A nanobody against the toxin RelE

Our starting design is a nanobody, a single antibody domain, modelled against the bacterial addiction module toxin RelE. Residues are numbered sequentially along each chain, with no antibody numbering scheme.

The target: MYQIRYRSSAAKMLQRMPNNIAKTVVRKINQLAENPYAPNNNVTRLTGERGYRLRVGDWRVLYEIHDDTVIIEIVKIGPRGGVYR

The starting nanobody: QVQLVESGGGLVQPGGSLRLSCVASGFTSSSYIANWFRQAPGKEREFVAGVNALTSKLYYADSVKGRFTVSRDDAKNTVYLQMNSLKPEDTGVYYCKRVWFSIPKPLWGQGTQVTVSS

Predicted starting complex, target first:
């Protein structure tokens, strides 16, 4: 499995979120680890080979795939429209 | 030295079949993912199909479901892509990417050309 690593800003956002929403977001993030390239209607490729966005309800997760170290890095978590700031 | 080699591409008429092979040498592990990608001239590389060897889960792009099948022969360290009912839009170079969870380095093969033309 890929390892999941959170940048500090993403980890802080998880702590501020409602608990049920945070649990759902974490579960959806962990599902990426099995095959992050598999088809997923909630995933959009953003920039370069590494940049992706996962939709979880009204929330967005920005992440990168680092195949050389087998790591998925969670860059940012935010509400719809606000995650790019 | 670890290597991936794809083979089995060729020229085929619409409706035909091909079986691609992705053979790994120099390393053996059951802890990997293997994904097939394809790239047509002037287009971005796209996911086609894959397998997680630990879970045995298979994955397919919508454009190939029901026509393509991923399988494995771990004794030969080989992952296969069986392509049936081929269409002109399946034309491209097919790449095998294997990521072993125990070796922190992904491997790509050189690619094998698939051309579907009448």
């Amino acid at each position: 499995m890929y390892q999941i690593r959170y940048r500090s800003s993403a980890a802080k956002m998880l702590q501020r979120m409602p608990n049920n929403i945070a649990k759902t977001v974490v579960r959806k993030i962990n599902q990426l680890a099995e095959n992050p390239y598999a088809p997923n209607n909630n995933v959009t490729r953003l920039t370069g080979e590494r940049g992706y966005r996962l939709r979880v309800g009204d929330w967005r997760v920005l992440y990168e795939i680092h195949d050389d170290t087998v790591i998925i890095e969670i860059v940012k978590i935010g509400p719809r429209g606000g995650v790019y700031r | 030295q670890v290597q991936l080699v794809e083979s089995g591409g060729g020229l085929v008429q619409p409706g035909g079949s091909l079986r691609l092979s992705c053979v790994a040498s120099g390393f053996t592990s059951s802890s990997y993912i293997a994904n097939w990608f394809r790239q047509a001239p002037g287009k971005e590389r796209e996911f086609v199909a894959g397998v997680n060897a630990l879970t045995s889960k298979l994955y397919y792009a919508d454009s190939v479901k029901g026509r393509f099948t991923v399988s494995r022969d771990d004794a030969k360290n080989t992952v296969y892509l069986q392509m049936n009912s081929l269409k002109p839009e399946d034309t491209g170079v097919y790449y095998c990417k294997r990521v072993w969870f125990s070796i922190p380095k992904p491997l790509w093969g050189q690619g094998t050309q698939v051309t579907v033309s009448s």

The binder sits mostly on the target's loops. In CDR1, its Ile33 rests on target Tyr2, and its Asn35 hydrogen-bonds to the target's own Asn35. From the framework, Phe37 and Phe47 lie against target Tyr37, with Phe47 extending over Ala38 and Pro39, while Glu44 pairs with target Arg45. CDR2 meets the target around Glu34, Asn35 and Ala38. CDR3 covers target Met1, Tyr2 and the stretch from Asp67 to Val70, its Lys97 forming a salt bridge with Asp67 and a hydrogen bond to Tyr37.

Every structure and every effect on binding here is computed, not measured. Each candidate adds mutations to the running best, initially the starting design, and is compared with it.

Candidate 1. If the binder takes on L54Y and Y59Q, its complex with the target is predicted to form far less readily. Both sit in CDR2, where Leu54 only grazes target Met1 and Tyr59 lies on target Asn35 and Ala38. Glutamine gives up that flat ring, a plausible cost, but the candidate has no reliable pose and we cannot separate the mutations.

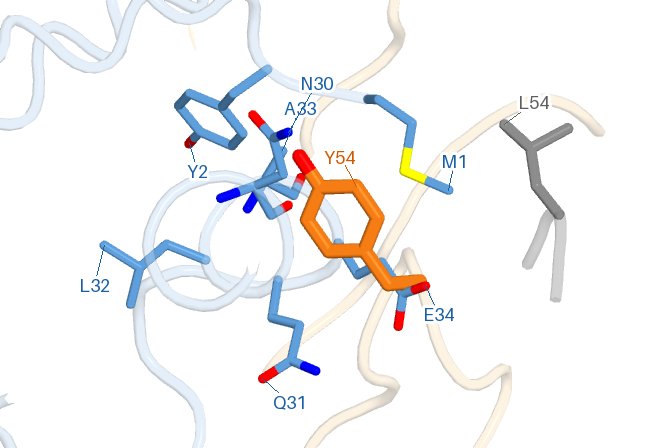
L54Y laid onto the earlier pose near target Met1, Tyr2 and Glu34, with the old side chain gray, the new one orange and target residues blue. These views use one predicted model apiece and draw its polar contacts as dashes; the description keeps to bonds found in a majority of the models.

Candidate 2. The bottom line on I33N and K57L is much poorer predicted binding. Binder Ile33 offers a hydrophobic surface to target Tyr2, and Lys57 in CDR2 offers a positive charge to target Glu34. Asparagine is polar and leucine is uncharged, so either could be a mismatch, though no dependable pose emerges to show it.

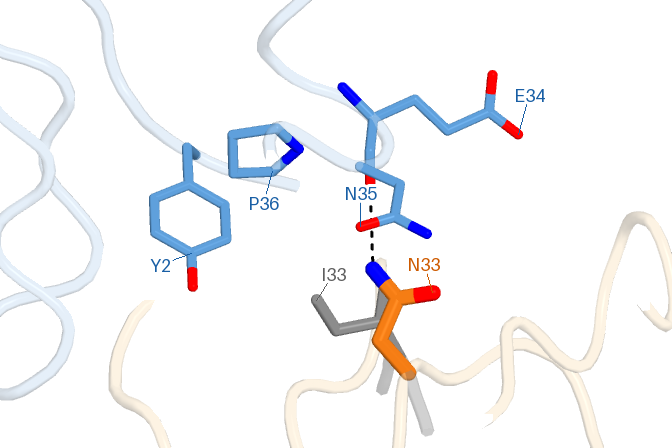
I33N beside target Tyr2, Glu34, Asn35 and Pro36.

Candidate 3. With Y59R and I103T, the binder is predicted to hold the target far less tightly. Arginine puts a flexible, charged chain where the tyrosine ring covers target Asn35 and Ala38. Ile103, in CDR3, merely brushes target Val70. The placement of this candidate is uncertain, so its new contacts are unknown.

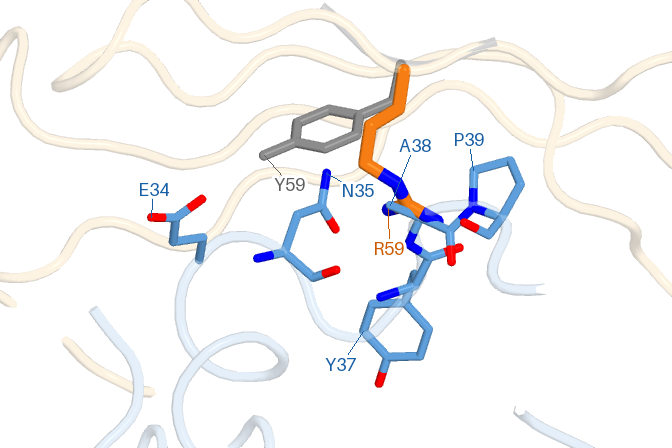
Y59R laid onto the earlier pose, near target Glu34, Asn35, Tyr37 and Ala38.

Candidate 4. The modelled complex bearing L54F and I103Y is likely looser than that of the running best. Both mutations put aromatic rings on the fringe of the interface, where the original side chains just reach target Met1 and Val70. The bulk may be awkward there, but without a trustworthy pose that remains a guess.

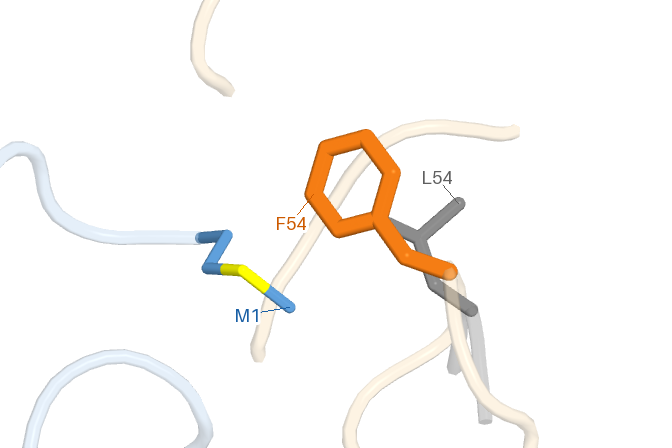
L54F near target Met1.

Candidate 5. If the binder undergoes F101L, we expect the complex to form less readily. Phe101 in CDR3 spans target Met1, Tyr2 and Val70, a hydrophobic patch. The leucine version cannot be placed with confidence. Since leucine is also hydrophobic, the inference is that the size or flatness of the ring matters.

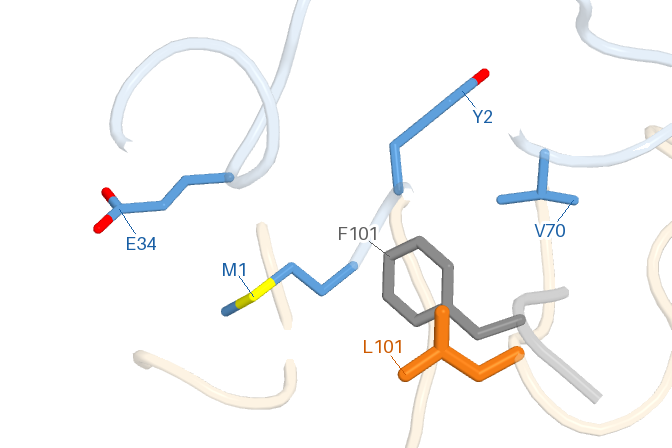
F101L among target Met1, Tyr2, Glu34 and Val70.

Candidate 6. For I103T alone, the bottom line is poorer predicted binding. Isoleucine hardly reaches target Val70 and the threonine version has no settled pose, so contacts do not explain this. The loss is smaller than in candidate 3, suggesting that Y59R does additional harm there.

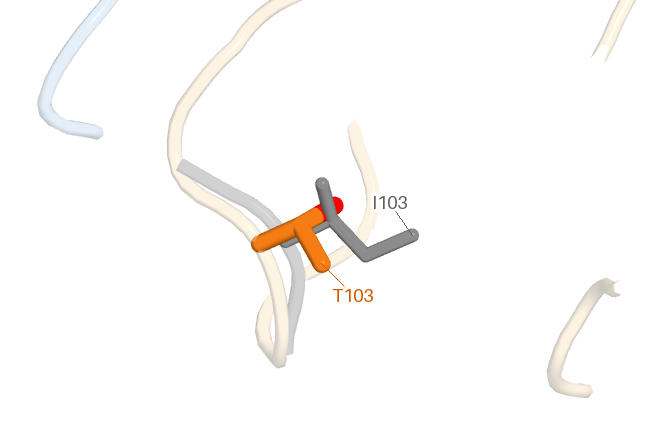
I103T, with no target residue close enough to be drawn.

Candidate 7. With N35R and Y59H, the modelled binder appears to bind much less tightly. Arginine is far longer than the binder's Asn35 and may be unable to reproduce its hydrogen bond to target Asn35. Histidine offers target Asn35 and Ala38 a smaller, more polar ring than tyrosine does. No convincing pose tells us which matters more.

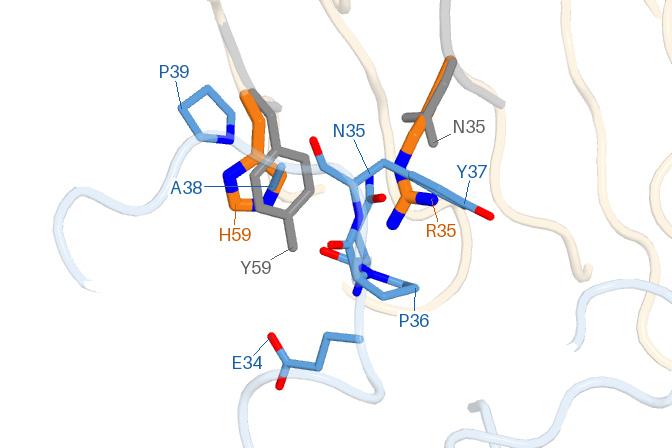
N35R and Y59H laid onto the earlier pose, near target Asn35, Tyr37 and Ala38.

Candidate 8. The complex bearing Y59F and P106Y is predicted to be far tighter than that of the running best. Phe59 keeps the ring on target Asn35 and Ala38 and now also meets Glu34. Binder Asn52 and Thr55 close against that same glutamate, with Thr55 adding a hydrogen bond. In CDR3, Tyr106 lies on target Asp67 and Asp68, as proline did. A snugger CDR2 or a less constrained CDR3 could account for the gain. This becomes the running best.

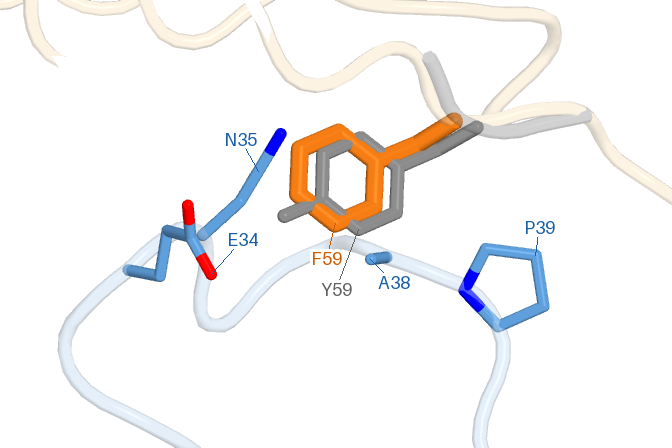
Y59F beside target Glu34, Asn35, Ala38 and Pro39.

Candidate 9. If the binder acquires F101Y and P104N, the complex is expected to form less readily. Tyr101 keeps target Met1 and Val70 but loses Tyr2. Asn104, also in CDR3, retains proline's contact with target Thr69 and adds Val70, while binder Ile33 picks up target Asn35. The extra hydroxyl may sit badly on the hydrophobic patch, though the asparagine could share the blame.

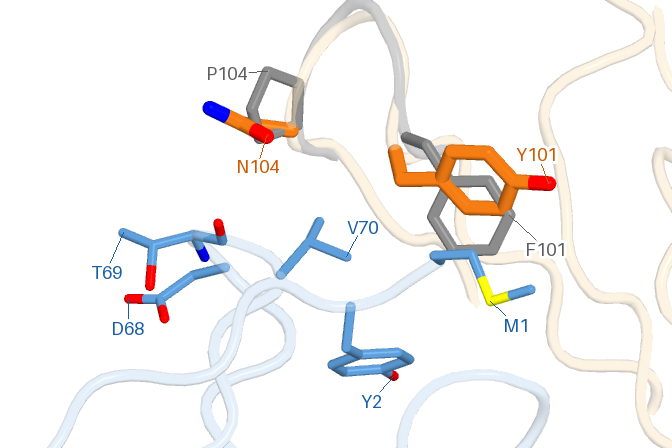
F101Y and P104N near target Met1, Tyr2, Thr69 and Val70.

Candidate 10. On F59I, the bottom line is a large drop in predicted binding. Where phenylalanine covers target Glu34, Asn35 and Ala38, isoleucine reaches only Ala38, and binder Phe47 loses its own contact with that alanine. A short, branched side chain seems unable to cover this surface or support the neighbouring packing.

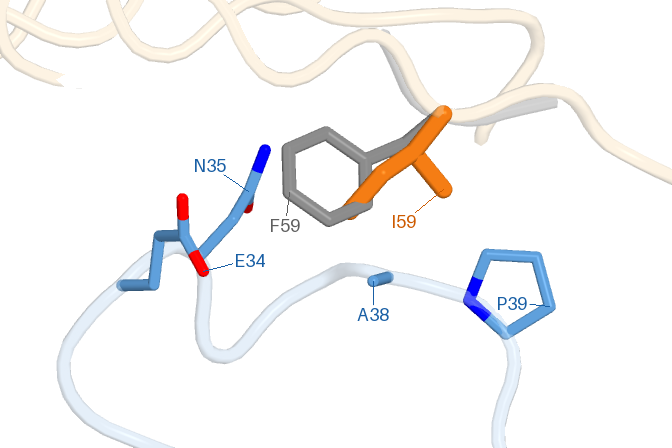
F59I beside target Glu34, Asn35, Ala38 and Pro39.

Candidate 11. With F59Y and Y106A, the binder is predicted to bind about as tightly. Tyr59, Asn52 and Thr55 no longer press on target Glu34, and Ala106 touches Asp67 but not Asp68. Binder Ile33 shifts from target Tyr2 to Asn35, and Val99 takes up Tyr2. This candidate differs from the starting design only at position 106, so the gain in candidate 8 may owe more to removing proline than to either new ring. The running best keeps Phe59 and Tyr106.

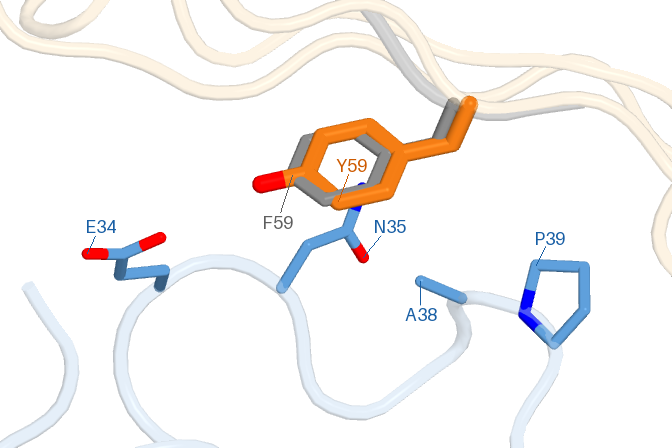
F59Y beside target Glu34, Asn35, Ala38 and Pro39.

Candidate 12. The modelled complex bearing P104R is likely tighter than that of the running best. Proline only rests on target Thr69. Arginine lies along Thr69 and Val70 and hydrogen-bonds to Gln3 and the backbone of Thr69, while binder Val99 gains contact with target Tyr2. A long chain tipped with hydrogen-bond donors seems well suited to this edge of the site. We carry Arg104 forward.

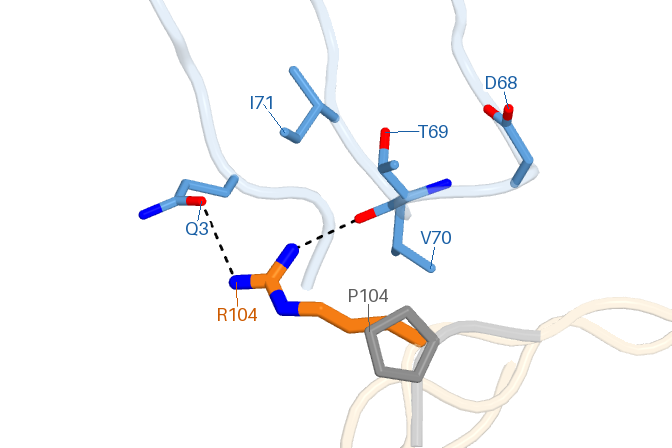
P104R near target Gln3, Asp68, Thr69 and Val70.

Candidate 13. If the binder undergoes I33V and L54E, the complex is predicted to form more readily. By now Ile33 only skims target Tyr2, Glu34 and Asn35, whereas the smaller valine settles against Asn35. Glu54 turns leucine's glancing contact with target Met1 into a hydrogen bond to its backbone. Together these appear to outweigh the loss of the salt bridge from binder Lys57 to target Glu34, though we cannot credit either alone. Both join the running best.

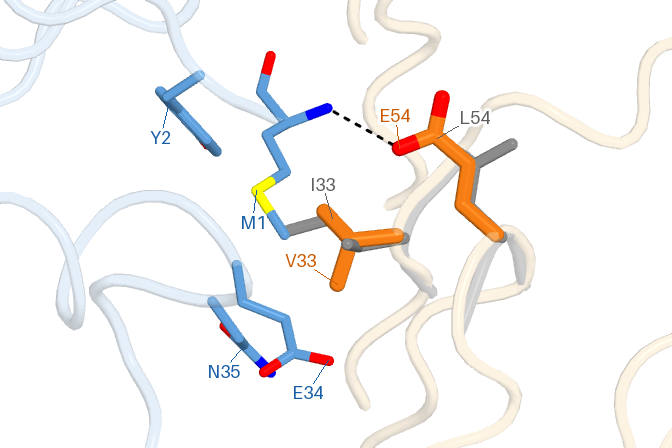
I33V and L54E near target Met1, Tyr2, Glu34 and Asn35.

Candidate 14. The bottom line on F59L is much poorer predicted binding. Leucine keeps target Asn35 and Ala38 but lets go of Glu34, and binder Val99 loses target Tyr2. The Lys57 salt bridge returns without rescuing the candidate. Tyrosine also misses Glu34 in candidate 11 with no overall loss, so the likelier explanation is the missing aromatic ring.

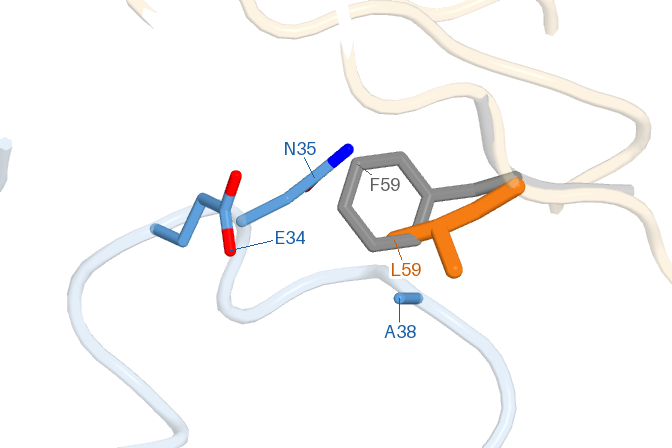
F59L beside target Glu34, Asn35 and Ala38.

Candidate 15. With T55S and K97T, the binder appears in the model to bind less tightly. Ser55 keeps the hydrogen bond to target Glu34 but not threonine's packing. Thr97 makes no lasting contact, giving up lysine's bonds to target Asp67 and Tyr37. CDR2 also rearranges: Asn52 switches from the backbone of Glu34 to its side chain, Lys57 regains its salt bridge, Phe59 leaves Glu34, and Glu54 loses its bond to Met1. Binder Arg104 adds a hydrogen bond to the backbone of target Val70. Losing the lysine is a plausible main cost, but it is not tested alone.

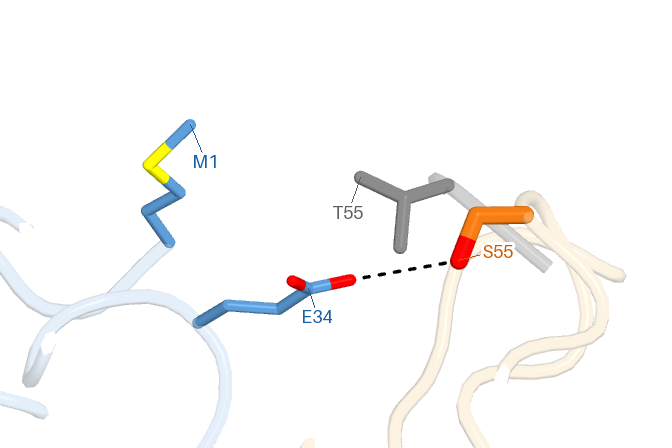
T55S near target Met1 and Glu34.

Candidate 16. The complex bearing F101L and R104L is predicted to be far looser than that of the running best. Leu101 keeps only target Tyr2, losing Met1 and Val70. Leu104 still lies on target Thr69 and Val70 but cannot hydrogen-bond to Gln3, and binder Val99 moves from target Tyr2 to Asp67. CDR3 gives up both hydrophobic coverage and a polar link, and both probably contribute.

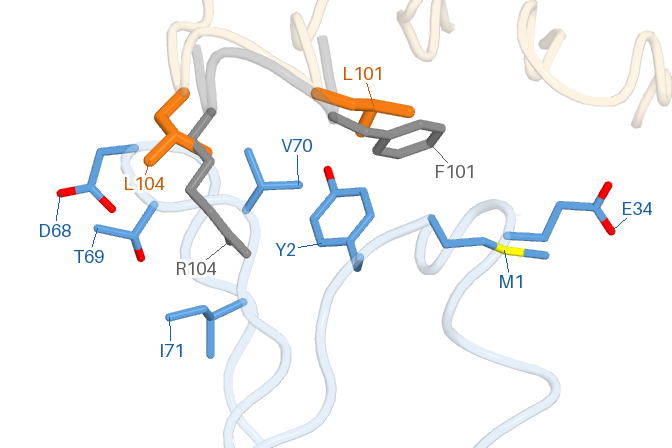
R104L and F101L near target Met1, Tyr2, Thr69 and Val70.

Candidate 17. If the binder takes on F59L and F101L, we expect the complex to form much less readily. Leu59 loses target Glu34, and Leu101 holds Met1 and Tyr2 but falls short of Val70. Again Lys57 regains its salt bridge and Val99 leaves Tyr2. Each mutation is unfavourable alone, which fits the idea that leucine cannot match a ring's coverage at either position.

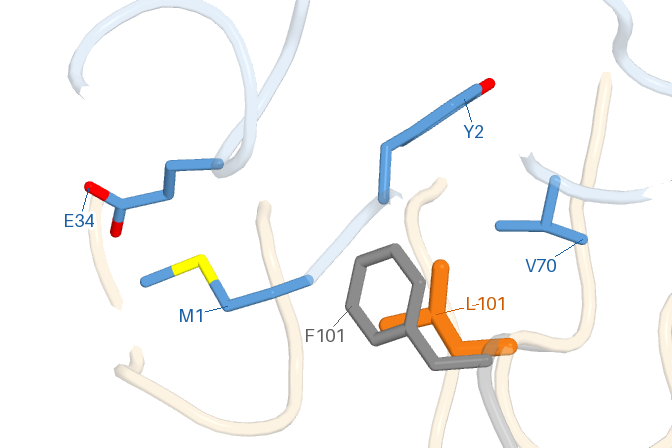
F101L among target Met1, Tyr2, Glu34 and Val70.

Candidate 18. For F101E, the bottom line is a steep fall in predicted binding. Glutamate retains target Val70 but abandons Met1 and Tyr2. Binder Arg104 loses its packing on Val70, while Lys57 recovers its salt bridge with Glu34. A charged carboxylate presumably pays to shed water against this hydrophobic patch and gets little in return.

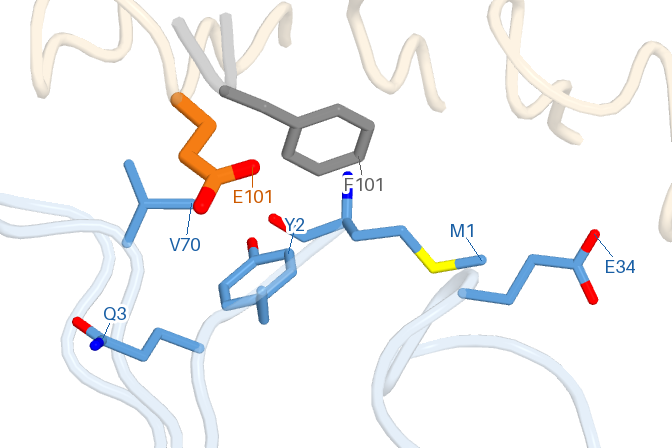
F101E among target Met1, Tyr2, Gln3 and Val70.

The best design overall is candidate 13, which carries I33V, L54E, Y59F, P104R and P106Y. It has a confidently modelled interface and is predicted to bind far better than the starting design.

Its sequence: QVQLVESGGGLVQPGGSLRLSCVASGFTSSSYVANWFRQAPGKEREFVAGVNAETSKLFYADSVKGRFTVSRDDAKNTVYLQMNSLKPEDTGVYYCKRVWFSIRKYLWGQGTQVTVSS

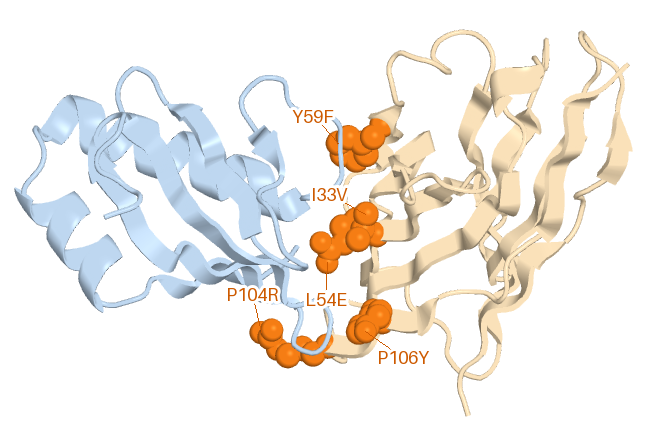
The whole final complex, with the target pale blue, the binder pale orange and the side chains that differ from the start as orange spheres.

So what does RelE want from a binder? The predictions most clearly favour aromatic rings at binder positions 59 and 101: phenylalanine or tyrosine over target Asn35 and Ala38, and phenylalanine across target Met1, Tyr2 and Val70. They also favour arginine at 104, reaching target Gln3, and a replacement for proline at 106, where tyrosine and alanine both appear to serve. Val33 and Glu54 are supported as a pair.

Around these, the best model keeps binder Lys97 on target Asp67 and Tyr37, Asn52 and Thr55 on target Glu34, Asn35 on its target namesake, and the framework's Phe37 and Phe47 on target Tyr37, although none of these is tested alone. The Lys57 salt bridge appears dispensable.

The predictions argue against leucine or isoleucine at 59, leucine or a negative charge at 101, and threonine in place of Ile103, despite its slim contact. Above all, they favour broad, flat rings on the target's loops, with well-placed hydrogen bonds around them.